The landmark of this site is a tyrosine near the start of the target, with a proline on one side and a second tyrosine on the other. A binder can lay greasy side chains against this cluster. Around it sit lysines, arginines and histidines, which invite acidic partners. The target is a DinB-like domain-containing protein from Bacteroidota, and the binder is a 75-residue minibinder. All structures and binding effects described here are computed predictions, not measurements.

Target sequence: MEVTKAEIYQTEYKPYYDLYLQRVSSETNLLEALDQKEELINFFNTIPKNKLGFRYAPNKWTPKQILQHLIDTERIFMNRALRFARKDFTELPSYDENDYAEHCFSNHRTLEDLVEEFQALRISSIYLFKSFENEMLTNIGQASGGPFSVRVLPFILCGHQKHHIHIIKERYL
Starting binder sequence: SLEDIVKGMKYMNIDLNGGYILTAATRVTKDGKLYYAFLAKDKKSGELYYAFIPEDQQPDEDDIIDNLKEFDDQE

The predicted pose of the binder on its target:
Amino acid sequence: MEVTKAEIYQTEYKPYYDLYLQRVSSETNLLEALDQKEELINFFNTIPKNKLGFRYAPNKWTPKQILQHLIDTERIFMNRALRFARKDFTELPSYDENDYAEHCFSNHRTLEDLVEEFQALRISSIYLFKSFENEMLTNIGQASGGPFSVRVLPFILCGHQKHHIHIIKERYL
Amino acid sequence: SLEDIVKGMKYMNIDLNGGYILTAATRVTKDGKLYYAFLAKDKKSGELYYAFIPEDQQPDEDDIIDNLKEFDDQE
Repeated sequence: MEVTKAEIYQTEYKPYYDLYLQRVSSETNLLEALDQKEELINFFNTIPKNKLGFRYAPNKWTPKQILQHLIDTERIFMNRALRFARKDFTELPSYDENDYAEHCFSNHRTLEDLVEEFQALRISSIYLFKSFENEMLTNIGQASGGPFSVRVLPFILCGHQKHHIHIIKERYL
Repeated sequence: SLEDIVKGMKYMNIDLNGGYILTAATRVTKDGKLYYAFLAKDKKSGELYYAFIPEDQQPDEDDIIDNLKEFDDQE
């Protein structure tokens, strides 16, 4: 687990994910990338209650929908990590974030409920990665028509989390 | 969707002039219409920006630069 973000080759992911990876420092190691749940929890708890259902423009997500999206993305990415670490290289489908956000009921959930789900999920993700043999971390599978190494997924999630914190700060608050 | 953009995106290294390097591009279908998606790096800050332009506009390098904005994955 001593791999750092700087050690990830461009062949381990598609260029699009540089938009997220740019938000992760070069010296961050894999478990540090996953061990950032408090940053997200503390940030979401600072959002004024009347903003949790706010959309800054038509068809944009609310902060609750964004938190649900972070949870859903982590579940999808951890399924990719699990399969590829088990040498199950079945090509995995894409998912449509907008359809997931449209078909979730997150705006009627409390923030506390969503935060508890996120925390439980992130703890599970940390245990999953701790369970992997080091040799499995460099396995590369295909999802949504592109490569993912097992080890790149935590760094993308870290950058994705930081991206959404940034968007909420800039556009919702 | 963001996953659709991932499918076709390829690295490149094209100086756009005006302080940006085009680092990746693809074509994507959204609501039955074709678009170009571009990533460009600001040479000074190193930050990546994003442009999403209808294919039928036939964008040139100046059009790409004029459309660069901070990435928002809800777009």

The landmark is target Tyr16, between Pro15 and Tyr17. In the starting model, binder Leu2, Val6, Met9 and Phe71 all pack against it. Binder Glu3 pairs with target Arg80 and hydrogen-bonds to Tyr17 and Ser144. Near the binder's tail, Glu70, Asp72 and Glu75 form salt bridges with target Arg23, Arg171 and Lys60. Each variant below is compared with the parent, meaning the best design so far.

### Variant 1: D73K

Asp73 lies in the binder's C-terminal loop. In the parent it hydrogen-bonds to target Tyr20, His163 and His164. The mutation replaces this short acid with a long, positively charged lysine.

Per the model, D73K probably lowers affinity for the target, and by a wide margin. The parent stays. No reliable placement emerges for the variant, so there are no new contacts to read. Losing the acid that served three hydrogen-bonding partners is a likely cause.

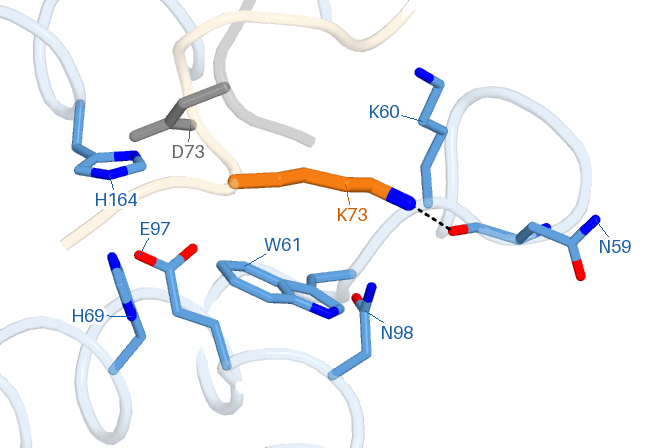
Close-up of D73K, with the old side chain in gray, the new one in orange and target residues including Asn59, Lys60, Trp61 and His164 in blue. In every panel, a dashed line is a polar contact in that particular model; the discussion ignores those that don't recur across predictions.

### Variant 2: K10I

Lys10 sits in the loop after the binder's first helix, where it only grazes target Pro15. The mutation swaps a charged chain for a branched, greasy one.

The binder bearing K10I is predicted to stick to the target far better than the running best, so it becomes the new parent. Ile10 still only grazes Pro15. Elsewhere, Glu3 gains a hydrogen bond to target Ser94, and the backbone of Lys7 gains one to target Lys14. A greasy chain probably suits the proline better than a charge does, though so small a contact doesn't explain the size of the gain.

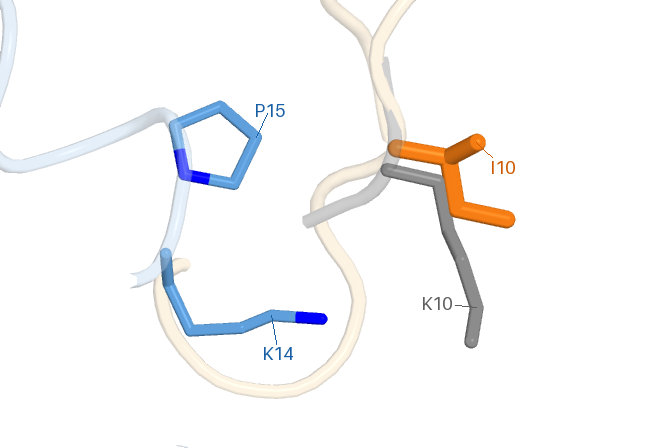
Close-up of K10I beside target residues Lys14 and Pro15.

### Variant 3: L48Y

Leu48, on the binder's fourth strand, packs on target Asp18, Leu19 and Gln22, while its backbone hydrogen-bonds to Gln22. The mutation brings in a larger aromatic ring with a hydroxyl.

Against the target, the L48Y form is predicted to perform far worse than the running best, and the parent is kept. Tyr48 keeps the backbone bond and the packing on Asp18 and Gln22, but not on Leu19. Nearby, binder Tyr11 loses its hydrogen bond to Asp18. The bulkier ring may crowd the area around that aspartate.

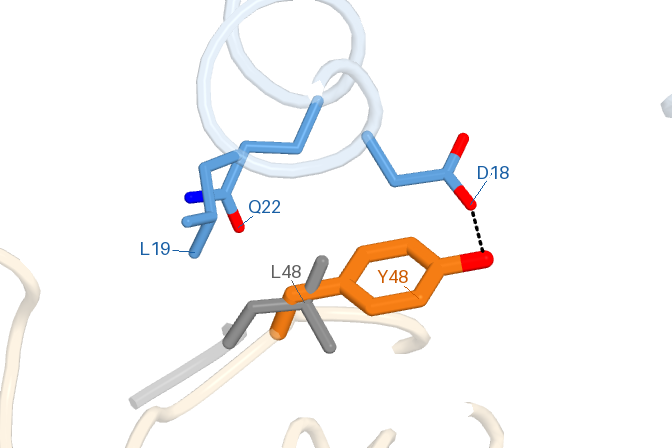
Close-up of L48Y with target residues Asp18, Leu19 and Gln22.

### Variant 4: G46K

Gly46 is at the start of the fourth strand, at the edge of the interface, with only a faint contact to target Gln22. The mutation adds a long, charged side chain where there was none.

Per the model, G46K probably lowers affinity for the target by a large amount, so the parent remains. The variant has no dependable pose, and its contacts can't explain the drop. One possibility is that the added bulk and charge are poorly tolerated here.

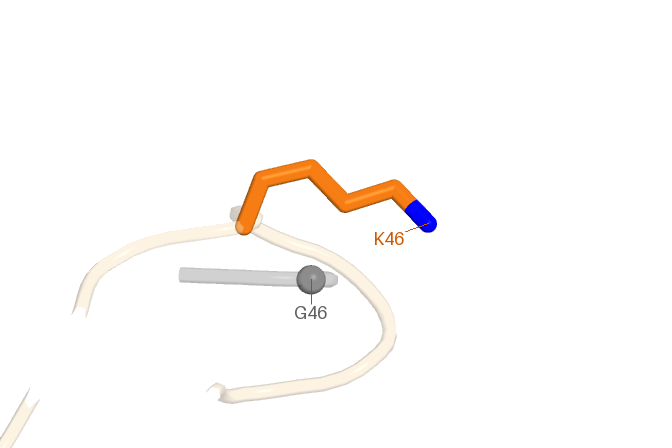
Close-up of G46K, with no target residue close enough to be drawn.

### Variant 5: E3R

Glu3, in the binder's first helix, hydrogen-bonds to target Ser94 and packs on Ser94 and Ser144. The mutation reverses its charge and lengthens the side chain.

The binder bearing E3R is predicted to stick to the target far worse than the running best, and it is set aside. The model gives no trustworthy position for Arg3. The likely problem is the loss of the acidic group that engaged Ser94.

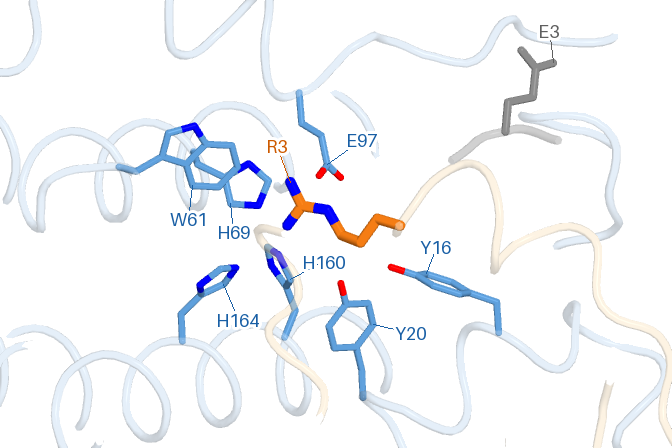
Close-up of E3R, laid onto the earlier design's pose, with target residues including Tyr16, Trp61, Glu97 and His164.

### Variant 6: G8N

Gly8 closes the first helix and makes no lasting contact with the target. The mutation gives it a small polar side chain.

Against the target, the G8N form is predicted to perform far worse than the running best, so the parent is unchanged. Asn8 makes no lasting contact either, so the interface offers no explanation. Glycine is unusually flexible, and losing that freedom at the helix end could disturb the binder itself.

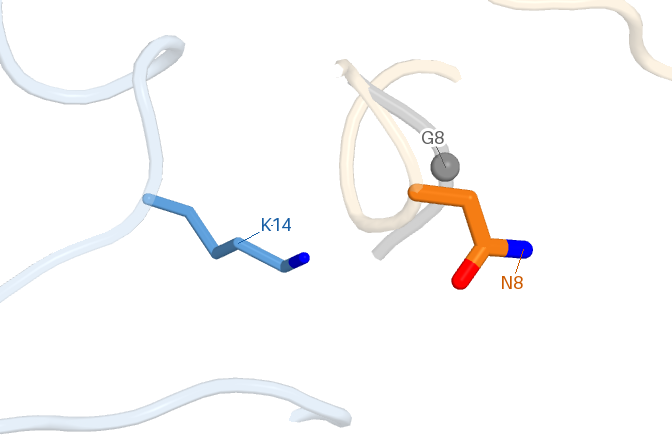
Close-up of G8N near target Lys14.

### Variant 7: I5V

Ile5, also in the first helix, just brushes target Tyr16. The mutation is subtle: valine is equally greasy but one carbon smaller.

Per the model, I5V probably lowers affinity for the target, again strongly, and the parent is retained. No firm pose is available for Val5. So faint a contact can't account for the result. The missing carbon may matter more to packing inside the binder.

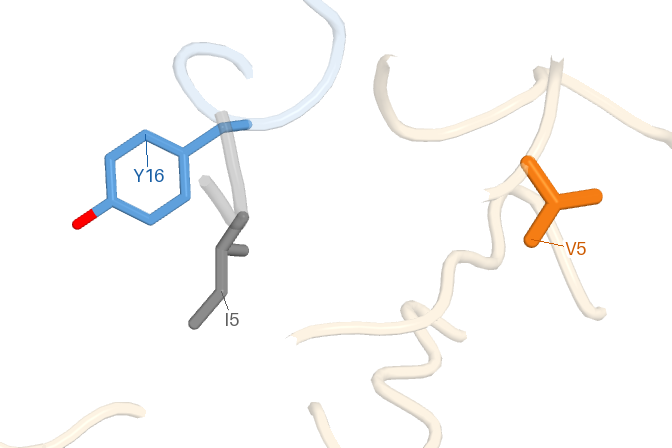
Close-up of I5V, laid onto the earlier design's pose, with target Tyr16.

### Variant 8: K7F

Lys7 hydrogen-bonds through its backbone to target Lys14 and packs on target Gly145. The mutation trades a flexible, charged chain for a rigid aromatic ring.

The binder bearing K7F is predicted to stick to the target far worse than the running best, and the parent stands. Phe7 keeps both of the contacts Lys7 had. The one recorded loss is distant, a hydrogen bond between binder Gln74 and target Tyr172. That seems too little to explain the drop, and the cause stays open.

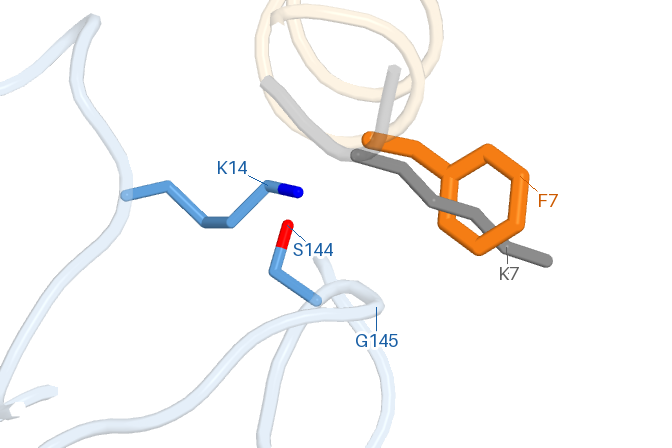
Close-up of K7F with target residues Lys14, Ser144 and Gly145.

### Variant 9: F71L

Phe71, in the C-terminal loop, packs on target Tyr16, Leu19, Tyr20 and His163. The mutation replaces its flat ring with a smaller, aliphatic side chain.

Against the target, the F71L form is predicted to perform better than the running best, and it becomes the parent. Leu71 touches only Leu19 and Tyr20. Around it, binder Tyr50 now packs on Leu19, and Asp73 packs on target Lys60. Asp72 gives up its contacts with Tyr56 and Arg171, while its backbone gains a hydrogen bond to His163. The smaller side chain may let its neighbors settle into a better arrangement.

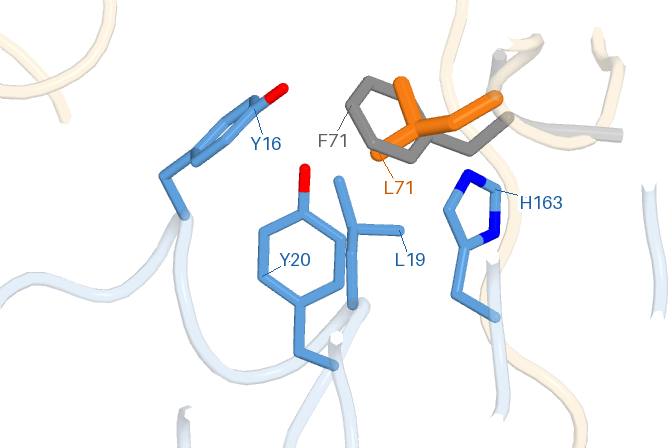
Close-up of F71L with target residues Tyr16, Leu19, Tyr20 and His163.

### Variant 10: E75W

Glu75 is the binder's last residue, and in this parent it only skims target Tyr16. The mutation exchanges an acid for the largest aromatic side chain.

Per the model, E75W probably does not alter affinity for the target much, so the parent is kept. Trp75 packs on Tyr16, and its backbone hydrogen-bonds to target His69, His160 and His164. Meanwhile, Gln74 stops packing on Lys60. The new contacts look favorable, but they may be offset by the loss of the acid and by shifts nearby.

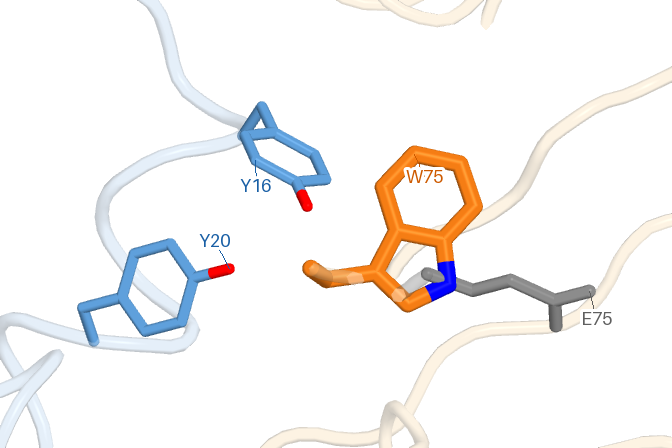
Close-up of E75W, with the old binder laid onto the new pose, and target residues Tyr16 and Tyr20.

### Variant 11: Y49Q

Tyr49, on the fourth strand, makes slight contact with target Leu19. The mutation removes its aromatic ring and leaves a polar amide.

The binder bearing Y49Q is predicted to stick to the target far worse than the running best, and it goes no further. Gln49 touches Leu19 just as lightly. The visible losses are farther away, where Lys7 and Met9 no longer hydrogen-bond to target Lys14 through their backbones. The ring may help hold the binder in shape, which glutamine could not do as well.

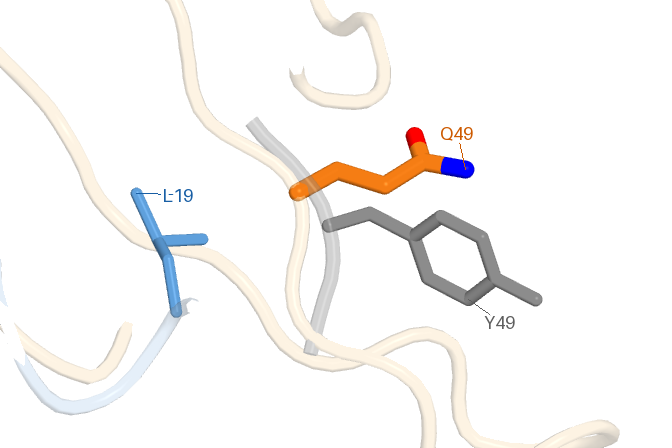
Close-up of Y49Q with target Leu19.

### Variant 12: G46K, on the current parent

This mutation returns in a new background, with Ile10 and Leu71 in place. Gly46 still has only its faint contact with target Gln22.

Against the target, the G46K form is predicted to perform worse than the running best, and the parent holds. Lys46 finds no stable partner. Lys7 and Met9 lose their backbone hydrogen bonds to Lys14, and Glu3 lies near target Glu97, a like charge. As before, a long charged chain seems to bring no benefit at this edge.

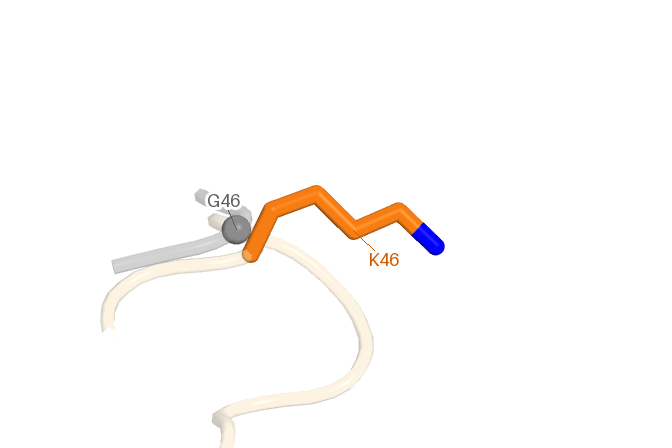
Close-up of G46K on the current parent, with no target residue close enough to be drawn.

### Variant 13: L48Y, on the current parent

Leu48 now packs on target Asp18 and keeps its backbone hydrogen bond to Gln22. The mutation again introduces the larger, hydroxyl-bearing ring.

Per the model, L48Y probably lowers affinity for the target by a wide margin, so the parent stays. Tyr48 packs on both Asp18 and Gln22 and preserves the backbone bond. Yet Tyr11 once more loses its hydrogen bond to Asp18, which again fits crowding by the larger side chain.

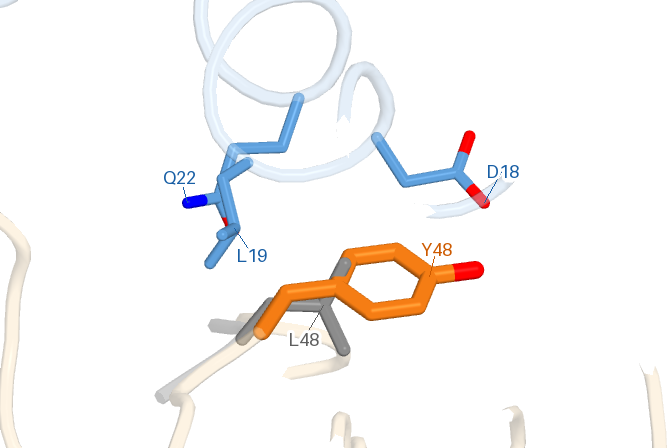
Close-up of L48Y on the current parent, with target residues Asp18, Leu19 and Gln22.

### Variant 14: G8N, on the current parent

Gly8 still has no lasting partner on the target. The mutation adds the same small amide side chain as before.

The binder bearing G8N is predicted to stick to the target worse than the running best, and it is not adopted. Asn8 just reaches target Lys14, while Glu3 moves onto Tyr17 and close to the like-charged Glu97. A stiffer residue at the helix end may be shifting the helix, though the contacts don't prove it.

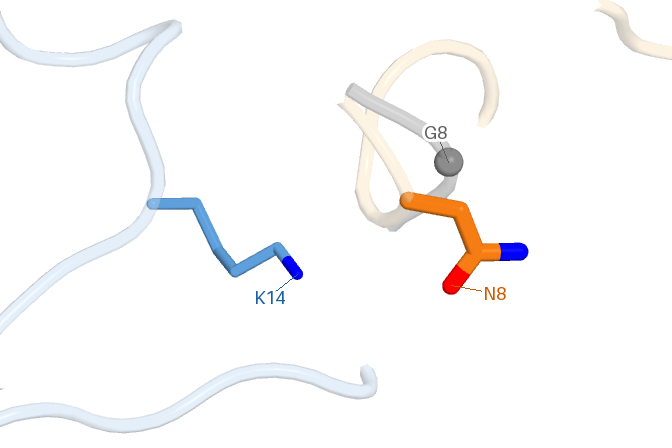
Close-up of G8N on the current parent, near target Lys14.

### Variant 15: D73V

In this parent, Asp73 packs on target Lys60 and Ile66. Its side chain hydrogen-bonds to the backbone of Trp61 and to Tyr172. The mutation substitutes a greasy side chain that can form no hydrogen bonds.

Against the target, the D73V form is predicted to perform far worse than the running best, and the parent remains. Val73 has no steady contact, and the whole pose shifts. Tyr50 comes off Leu19, and Glu70 loses its salt bridge with Arg23. Loss of the acid's hydrogen bonds is the simplest explanation.

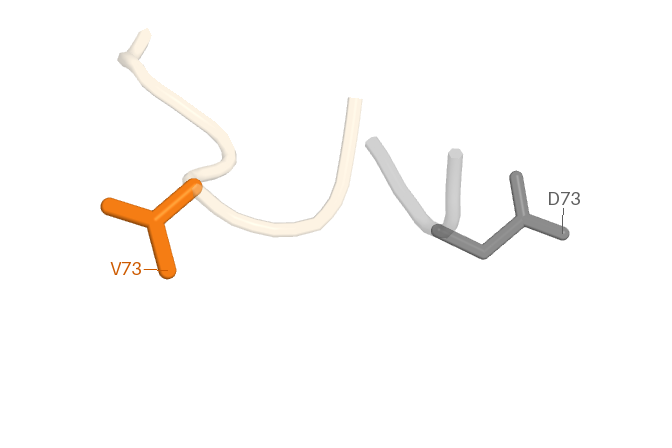
Close-up of D73V, with the old binder laid onto the new pose and no target residue close enough to be drawn.

### Variant 16: E3L

Glu3 hydrogen-bonds to target Ser94 and packs on Ser94 and Ser144. The mutation keeps a medium-sized side chain but removes its charge and polarity.

Per the model, E3L probably lowers affinity for the target substantially, and the parent is unchanged. Leu3 has no confidently modelled position. Greasy leucine cannot replace the acid's hydrogen bond to Ser94, which probably contributes to the drop.

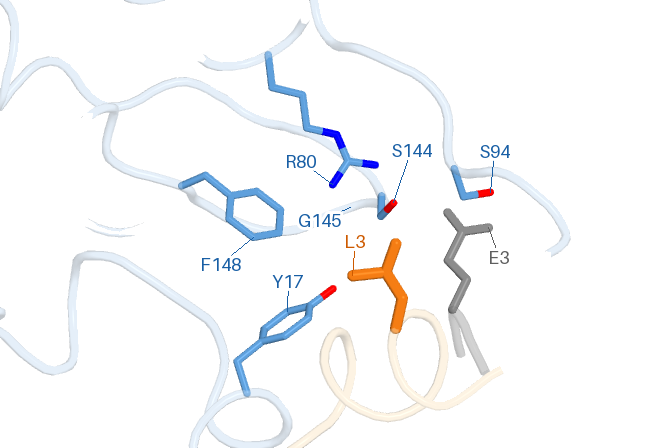
Close-up of E3L, laid onto the earlier design's pose, with target residues including Tyr17, Arg80, Ser94 and Ser144.

### The best design and what it teaches

The overall best is the parent that carries K10I + F71L, predicted to bind far better than the starting design.

Final binder sequence: SLEDIVKGMIYMNIDLNGGYILTAATRVTKDGKLYYAFLAKDKKSGELYYAFIPEDQQPDEDDIIDNLKELDDQE

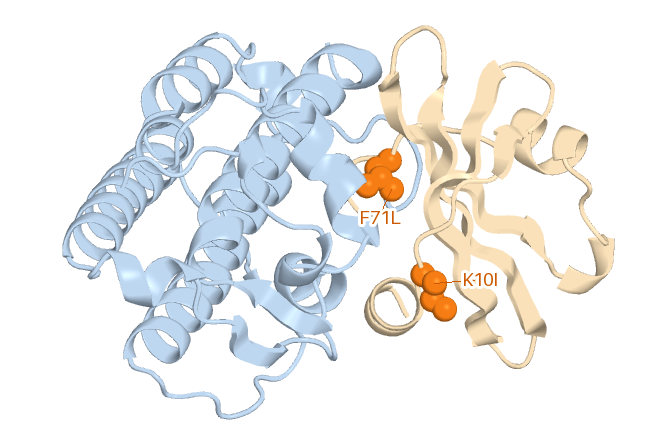
The whole final complex, with the target in pale blue, the binder in pale orange and the side chains changed from the start, at positions 10 and 71, as orange spheres.

The predictions favor a binder that meets this target with a greasy face and an acidic rim. Leu2, Val6 and Met9 cover the Pro15 and Tyr16 cluster, and isoleucine is preferred to lysine at position 10. Leu39, Tyr50 and Leu71 gather around target Leu19, with leucine favored over phenylalanine at position 71.

The rim needs acids. Position 3 favors glutamate, facing Ser94, over arginine or leucine. Position 73 favors aspartate, near Lys60, Trp61 and Tyr172, over lysine or valine. Glu70 and Asp72 form salt bridges with Arg23, Arg171 and Lys60, which makes them sensible to keep, although neither was varied.

Position 48 favors leucine over tyrosine in both backgrounds, and Tyr11 should stay free to hydrogen-bond to Asp18. The predictions also advise against side chains at Gly8 and a lysine at Gly46, and against changing Ile5, Lys7 or Tyr49 as tried here, even though their contacts don't fully show why. Position 75 looks more tolerant, since tryptophan and glutamate come out about equal.